Designing a minibinder against KdgF

The target is KdgF, a pectin degradation protein from Bacteroides.

Target sequence: MCIFELYNYKRNNQNIEFMKTCSEKFIFESNKEWEPAGEGVTRQIMGYDGQVMLVKVKFTQGAQGYAHAHYHTQTTYVASGKFEFTVDGETRVVEAGDGIYIAPDVEHGCKCLEAGVLIDCFSPMRADFIGK

The site draws on several parts of the target chain. Near the N-terminus are strand residues F4 to Y7, the loop from N8 to R11, and a stretch from M19 to C22. Loop residues G50, Q51, Y71, P124 and M125 also contribute, as do helical A127 and D128 and the terminal K132.

The starting binder is a helical protein of 73 residues: MTFWESLSRRERGQALHVLVAIAMDGEEGRELLRNFIAFVREENGVSASEMEEYLNEHQRRVFRAALAEVLAN

In silico complex, binder last:
Amino acid sequence: MCIFELYNYKRNNQNIEFMKTCSEKFIFESNKEWEPAGEGVTRQIMGYDGQVMLVKVKFTQGAQGYAHAHYHTQTTYVASGKFEFTVDGETRVVEAGDGIYIAPDVEHGCKCLEAGVLIDCFSPMRADFIGK
Amino acid sequence: MTFWESLSRRERGQALHVLVAIAMDGEEGRELLRNFIAFVREENGVSASEMEEYLNEHQRRVFRAALAEVLAN
């Protein structure tokens, strides 16, 4: 069960708050909307719990994942397309079948050279992606 | 039967893992984690060390920061 009942005793009354602790077991692409994730970039969350999240990110040609860092460990698999990826100041071209490892707090970004899809895995989950 | 006793080991881990994750993202999440810690300790008699058994080293750092605030009250 992925729904968690949370009591909050520090309020004026006893409130039951519900929080998801995981996604559904099966996530079907056709049943999910693509969420905006920047100019020319959309995403779909493809499964999670508190320890891990899988995200599919679709780029149009020329779109950028601007440089940033986060405490989440990330691995990325290139499902399709071609990307110029920068990790910790080193830039390489990656294409379908390639992977990228990004350690916690390491600066990274990409530029989409040929429209495609990245599959990002985060540990822990990107809680900031839930409910947006 | 307490709330904690009603949860399986897997469910306990899942709850703690999410609460720690959202606590890393801001004060709203930190408050939820603090409230959970306080509730489980006070109403269910579960020690902080028992809760920490579900957490890895990084998660424990976040947990202990929240616990310290709970204990300061």

All structures here are predicted, and each verdict on binding is computed from them rather than measured. Each mutant is compared with its parent, the best design up to that point.

1. What happens when the binder takes Q14Y in helix 1 and F39M in helix 2? Result: The pair is predicted to be strongly deleterious. In the parent, Q14 only grazes target M1, T21 and C22, while F39 rests against target Y7 and Y9. The mutant cannot be placed reliably on the target. A bulky ring at 14 may crowd the interface, or methionine may be a poor substitute for a ring beside two tyrosines, but the effects cannot be separated. Neither mutation is kept.

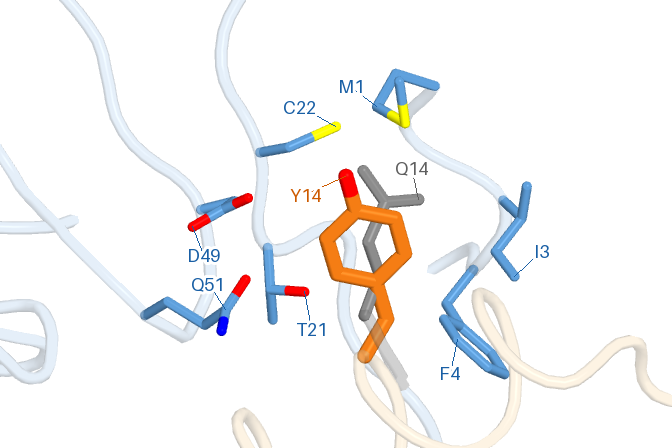
Binder Q14Y near target M1, T21 and C22, with the old side chain gray, the new one orange and target residues blue. In every panel, a dashed line is a polar contact in that particular model; the description keeps to bonds found in a majority of the models.

2. How does E11W, in helix 1, affect the binder? Result: This mutation is predicted to be strongly deleterious. The parent's glutamate makes only glancing contact with target M1, yet with tryptophan no dependable binding arrangement emerges. So slight a contact does not explain the loss, though the large ring may simply not fit. E11 stays.

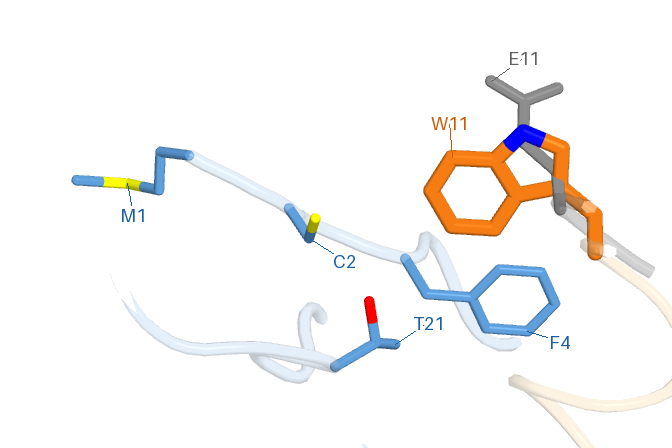
Binder E11W with target M1, C2, F4 and T21.

3. What comes of combining D25N in helix 1 with H58Q in helix 4? Result: Together they are predicted to be beneficial. Binder D25 hydrogen-bonds to target Y71 and to the backbone of target D128, but sits close to the negative charge of D128. N25 gives up those bonds and lies against target A127. Binder Q58 brushes target Y71, where histidine has no lasting contact, and binder I22 gains contact with target K132. Relief of charge repulsion is a plausible reason, although neither mutation is tested alone. This mutant becomes the parent.

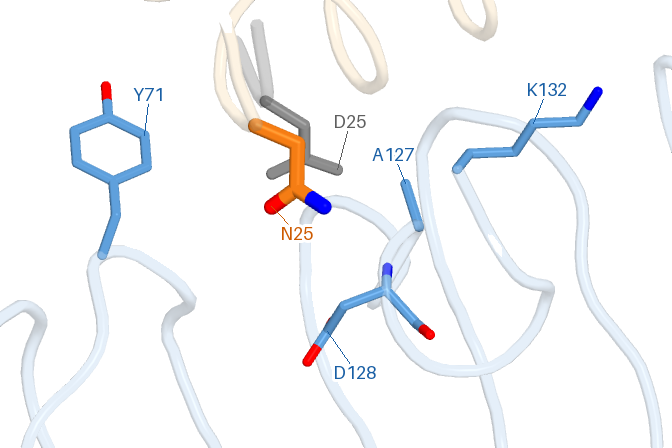
Binder D25N with target Y71, A127, D128 and K132.

4. How does N35W fare in helix 2? Result: It is predicted to be deleterious. In this parent, N35 just reaches target Y9. Tryptophan spreads over target Y7, N8, Y9 and K10 and hydrogen-bonds to the Y9 backbone, but binder F3 and F39 both lose their packing against target Y7. The new ring may displace aromatic contacts worth more than those it adds. The parent is unchanged.

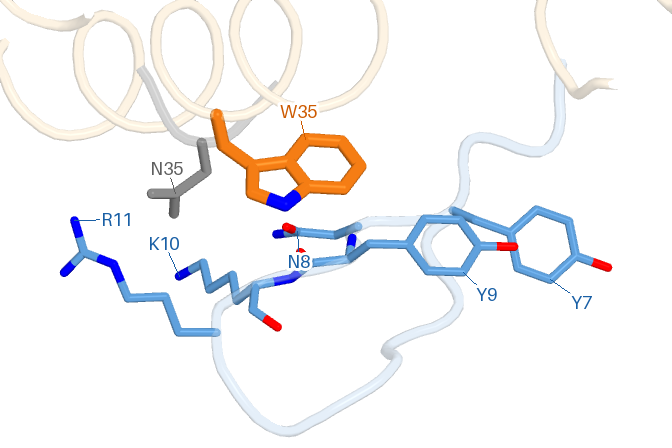
Binder N35W beside target residues Y7 to R11.

5. What do V18L and A21L do together in helix 1? Result: The double mutation is predicted to be strongly deleterious. Binder V18 sits against target M19, T21 and M125, and binder A21 also meets M125. With two leucines, the prediction finds no convincing complex. These positions lie about one helical turn apart, so enlarging both may hold the helix off the surface, though either could be responsible alone. Both mutations are dropped.

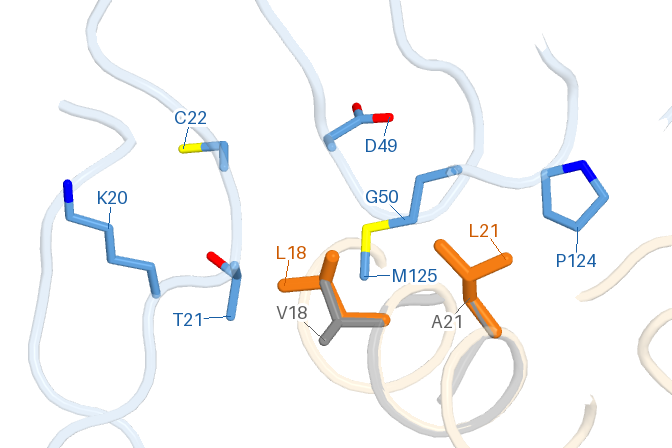
Binder V18L and A21L, laid onto the parent's pose, with target T21, G50, P124 and M125.

6. What is the effect of H17Y in helix 1? Result: The substitution is predicted to be strongly deleterious. Binder H17 lies against target G50 and Q51 and hydrogen-bonds to Q51. Tyrosine keeps the packing without the bond, and binder N25 loses contact with target A127. The longer side chain probably cannot put its polar group where histidine holds a ring nitrogen. H17 is retained.

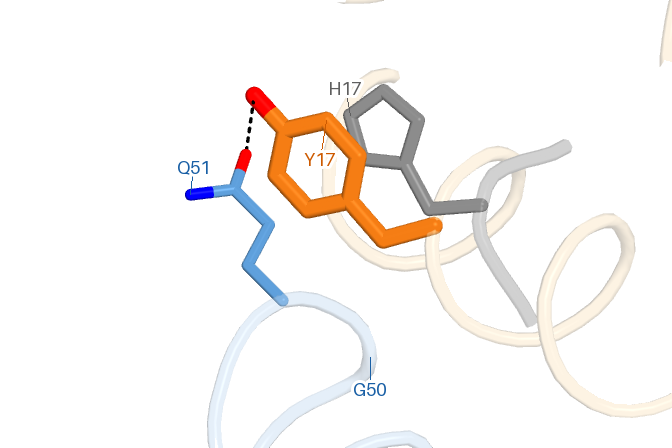
Binder H17Y with target G50 and Q51.

7. How does the binder respond to M24D in helix 1 plus F36L in helix 2? Result: This combination is predicted to be strongly deleterious. Binder M24 nestles against target Y71 and P124, while F36 has no consistent contact in this parent. The mutant yields no trustworthy bound structure. Putting a short, charged side chain against tyrosine and proline rings is a likely cost, but F36L may contribute too. Neither is carried forward.

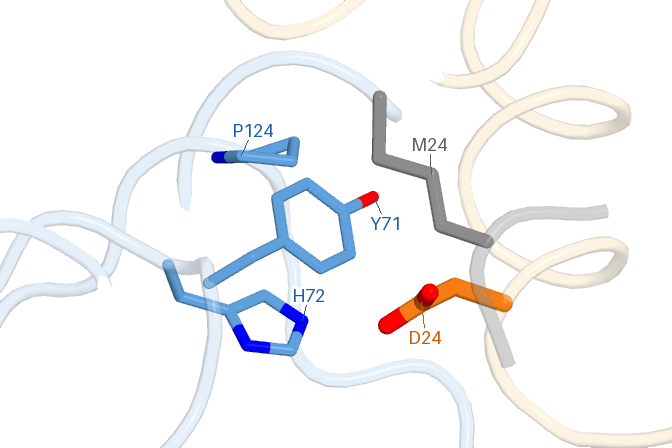
Binder M24D with target Y71, H72 and P124.

8. What does R41L do in helix 2? Result: The change is predicted to be beneficial. Neither arginine nor leucine makes lasting contact with the target, so the contacts do not explain the gain. Leucine suits helices and removes a positive charge, which might act through the binder's own fold. R41L joins D25N and H58Q in the parent.

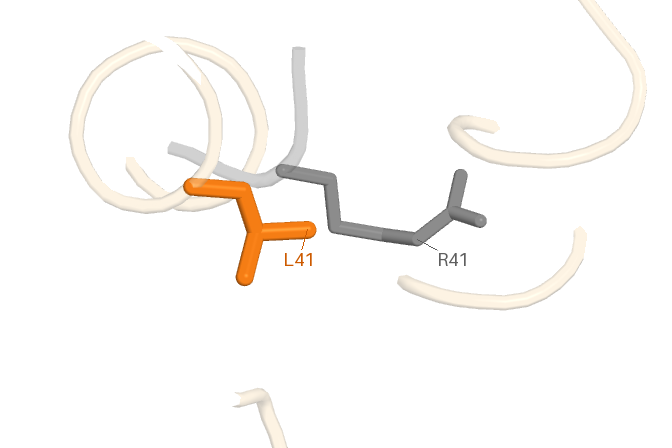
Binder R41L, with no target residue close enough to be drawn.

9. What follows from F3Y in the binder's N-terminal loop together with N25D in helix 1? Result: The two are predicted to be deleterious. Binder F3 touches target F4 and Y7, whereas Y3 keeps only F4. Binder N25 meets target A127 and hydrogen-bonds to the backbone of target K132. Aspartate instead packs against and bonds to target Y71, bringing its charge back near target D128, and binder I22 loses target K132. Renewed repulsion would fit mutant 3, but F3Y may share the blame. The parent keeps F3 and N25.

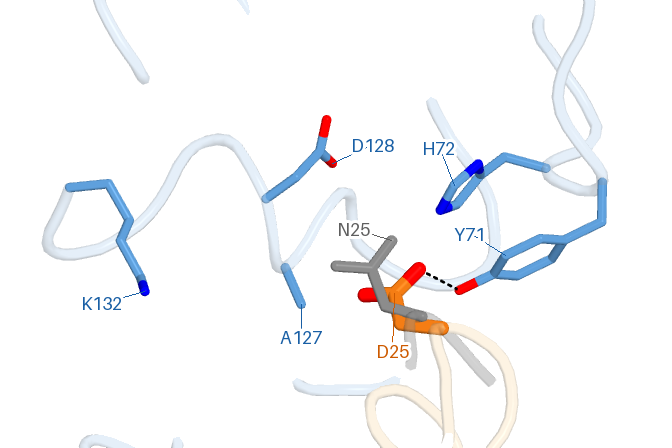
Binder N25D with target Y71, A127, D128 and K132.

10. How does V18F fare in helix 1? Result: Phenylalanine here is predicted to be beneficial. It keeps valine's contacts with target M19, T21 and M125 and extends to target K20 and K132. Binder N25 also gains contact with target D128. Some packing is lost, between binder F3, L19 and I22 and target Y7, L6 and M19, respectively. An aromatic face suits methionines and the hydrocarbon stems of lysines, which may outweigh those losses. Bulk at 18 alone is therefore unlikely to explain mutant 5. V18F enters the parent.

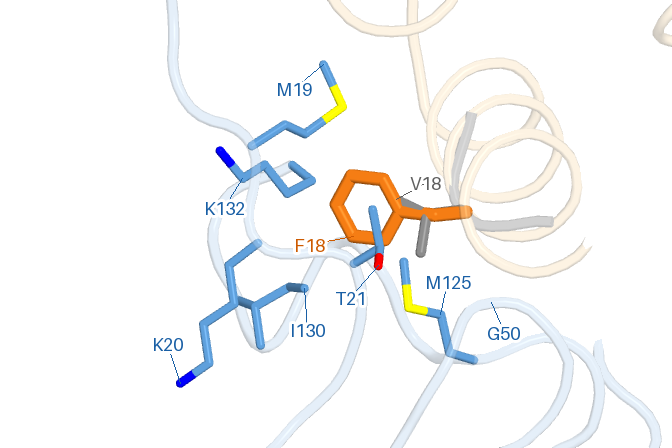
Binder V18F with target M19, K20, T21, M125 and K132.

11. What happens with Q59T in helix 4? Result: The mutation is predicted to be deleterious. Binder Q59 hydrogen-bonds to target Q51, the residue that binder H17 also engages. Threonine makes no sustained contact with the target, presumably because it is too short to span the gap. Q59 remains.

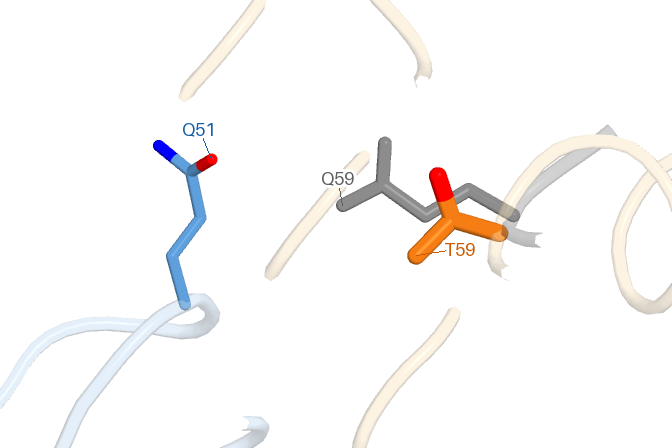
Binder Q59T with target Q51.

12. What does M24I change in helix 1? Result: Isoleucine is predicted to be deleterious. Both side chains contact target Y71 and P124. Elsewhere, binder Q58 gains packing and hydrogen bonds with target Y71, while binder A21 loses target G50. These contacts do not clearly explain the outcome. The stiffer, branched isoleucine may shift the helix where flexible methionine lets it settle. The parent keeps M24.

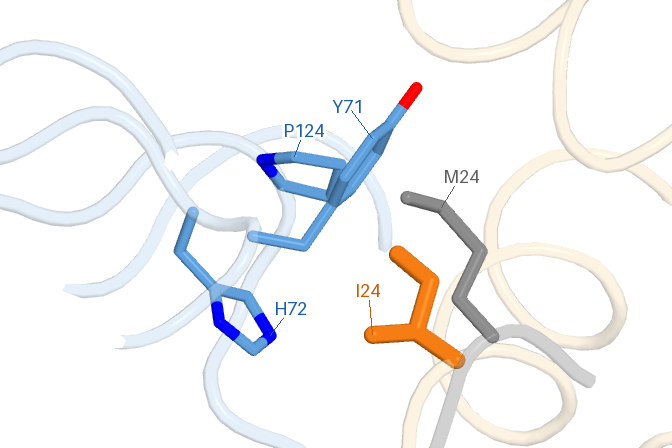
Binder M24I with target Y71, H72 and P124.

13. How does N25G, in helix 1, compare with the parent? Result: Removing this side chain is predicted to be deleterious. Binder N25 now lies against target A127, D128 and K132, whereas glycine makes only a backbone hydrogen bond to target Y71. Binder F18 and I22 both lose target K132 as well. Being uncharged is apparently not enough, and asparagine may help hold the target's C-terminus against the helix. N25 stays.

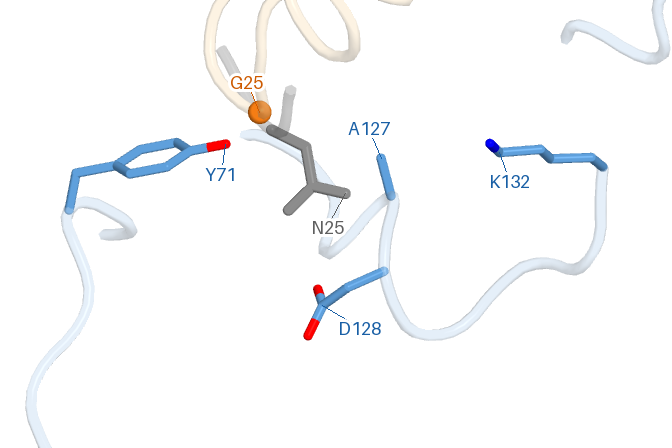
Binder N25G with target Y71, A127, D128 and K132.

14. What is the outcome of H17N in helix 1? Result: This exchange is predicted to be strongly deleterious. Asparagine still touches target G50 and Q51 but lacks histidine's hydrogen bond to Q51. A new contact between binder F36 and target F4 does not compensate. A larger and a smaller replacement both lose the same bond, suggesting that histidine's reach and geometry matter. The mutant is set aside.

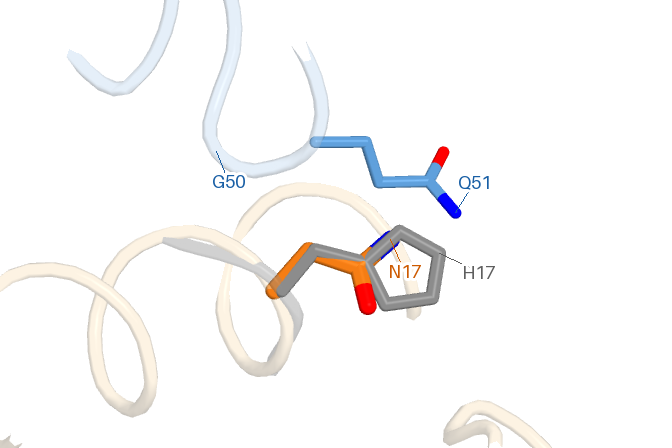
Binder H17N with target G50 and Q51.

15. How does N25E behave in helix 1? Result: Glutamate is predicted to be deleterious. Of asparagine's packing against target A127, D128 and K132, it keeps only A127. It adds hydrogen bonds to target Y71 and H72 but places a negative charge near target D128, and binder F18 and I22 lose target K132. The extra bonds seem not to repay the repulsion and lost packing. The parent is retained.

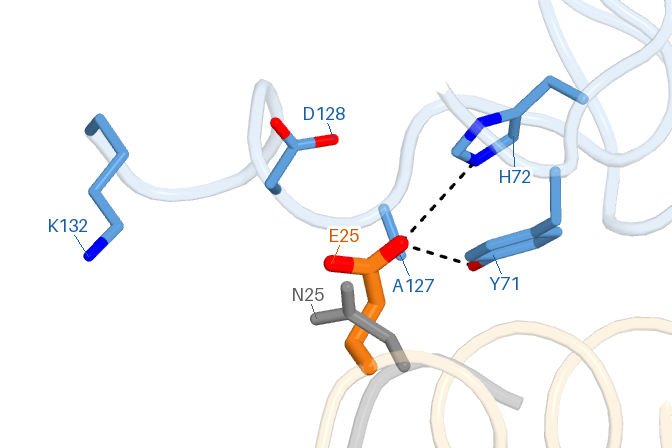
Binder N25E with target Y71, H72, A127, D128 and K132.

16. What does A21V do in helix 1? Result: The mutation is predicted to be strongly deleterious. Binder A21 fits against target G50 and M125, and valine adds target P124. However, binder M24 loses P124, and binder N25 loses target A127 and D128. Two extra methyl groups may wedge the helix away from the surface, which would also fit the leucine at this position in mutant 5. A21 is kept.

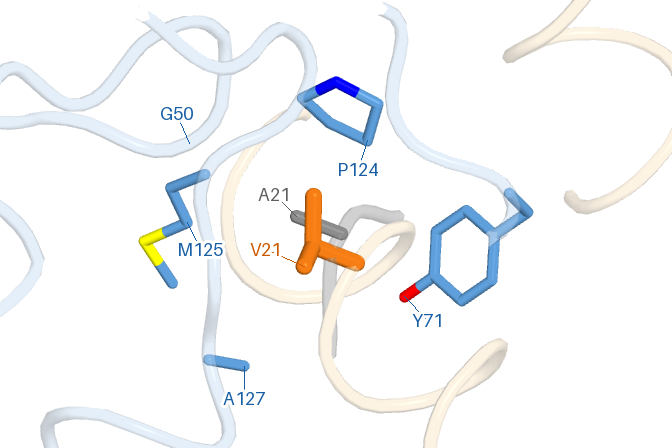
Binder A21V with target G50, P124, M125 and A127.

The best design overall is mutant 10, which carries V18F, D25N, R41L and H58Q. Together these mutations are predicted to be strongly beneficial relative to the start, and the interface is modelled with confidence.

Final sequence: MTFWESLSRRERGQALHFLVAIAMNGEEGRELLRNFIAFVLEENGVSASEMEEYLNEQQRRVFRAALAEVLAN

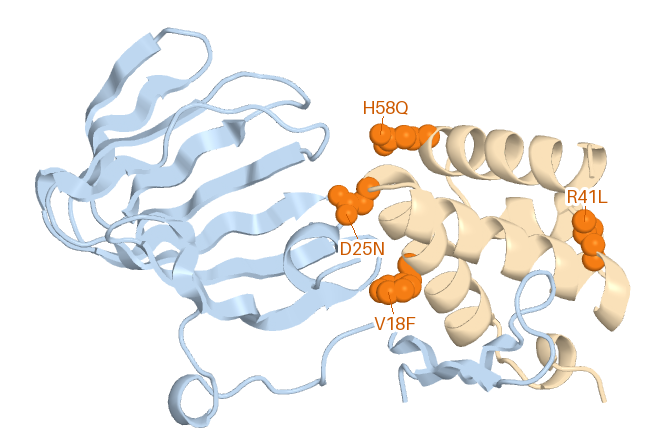
The whole final complex, with the target pale blue, the binder pale orange and side chains that differ from the start as orange spheres.

What does KdgF want from a binder? The predictions favor an interface carried by binder helix 1. They prefer histidine at 17, hydrogen-bonded to target Q51, and phenylalanine at 18, against target M19, M125 and the nearby lysines. Position 21 does best as a small alanine, and 24 as a flexible methionine against target Y71 and P124. At 25 they favor neutral asparagine beside target A127 and D128, with binder I22 resting on target K132.

Support comes from binder Q59, whose long polar side chain also reaches target Q51. In the final model, binder helix 2 lays F36, A38 and F39 against target L6, Y9 and Y7, respectively, and binder E31 forms a salt bridge with target R11, though none of these helix 2 positions is tested alone. Leucine at binder position 41 is favored without any steady contact.

The predictions argue against tryptophan at binder positions 11 and 35, tyrosine or asparagine at 17, added bulk at 21, isoleucine at 24, an acid or glycine at 25, and a short threonine at 59. Extra contacts at one position are favored only when they appear to outweigh what the rest of the interface gives up.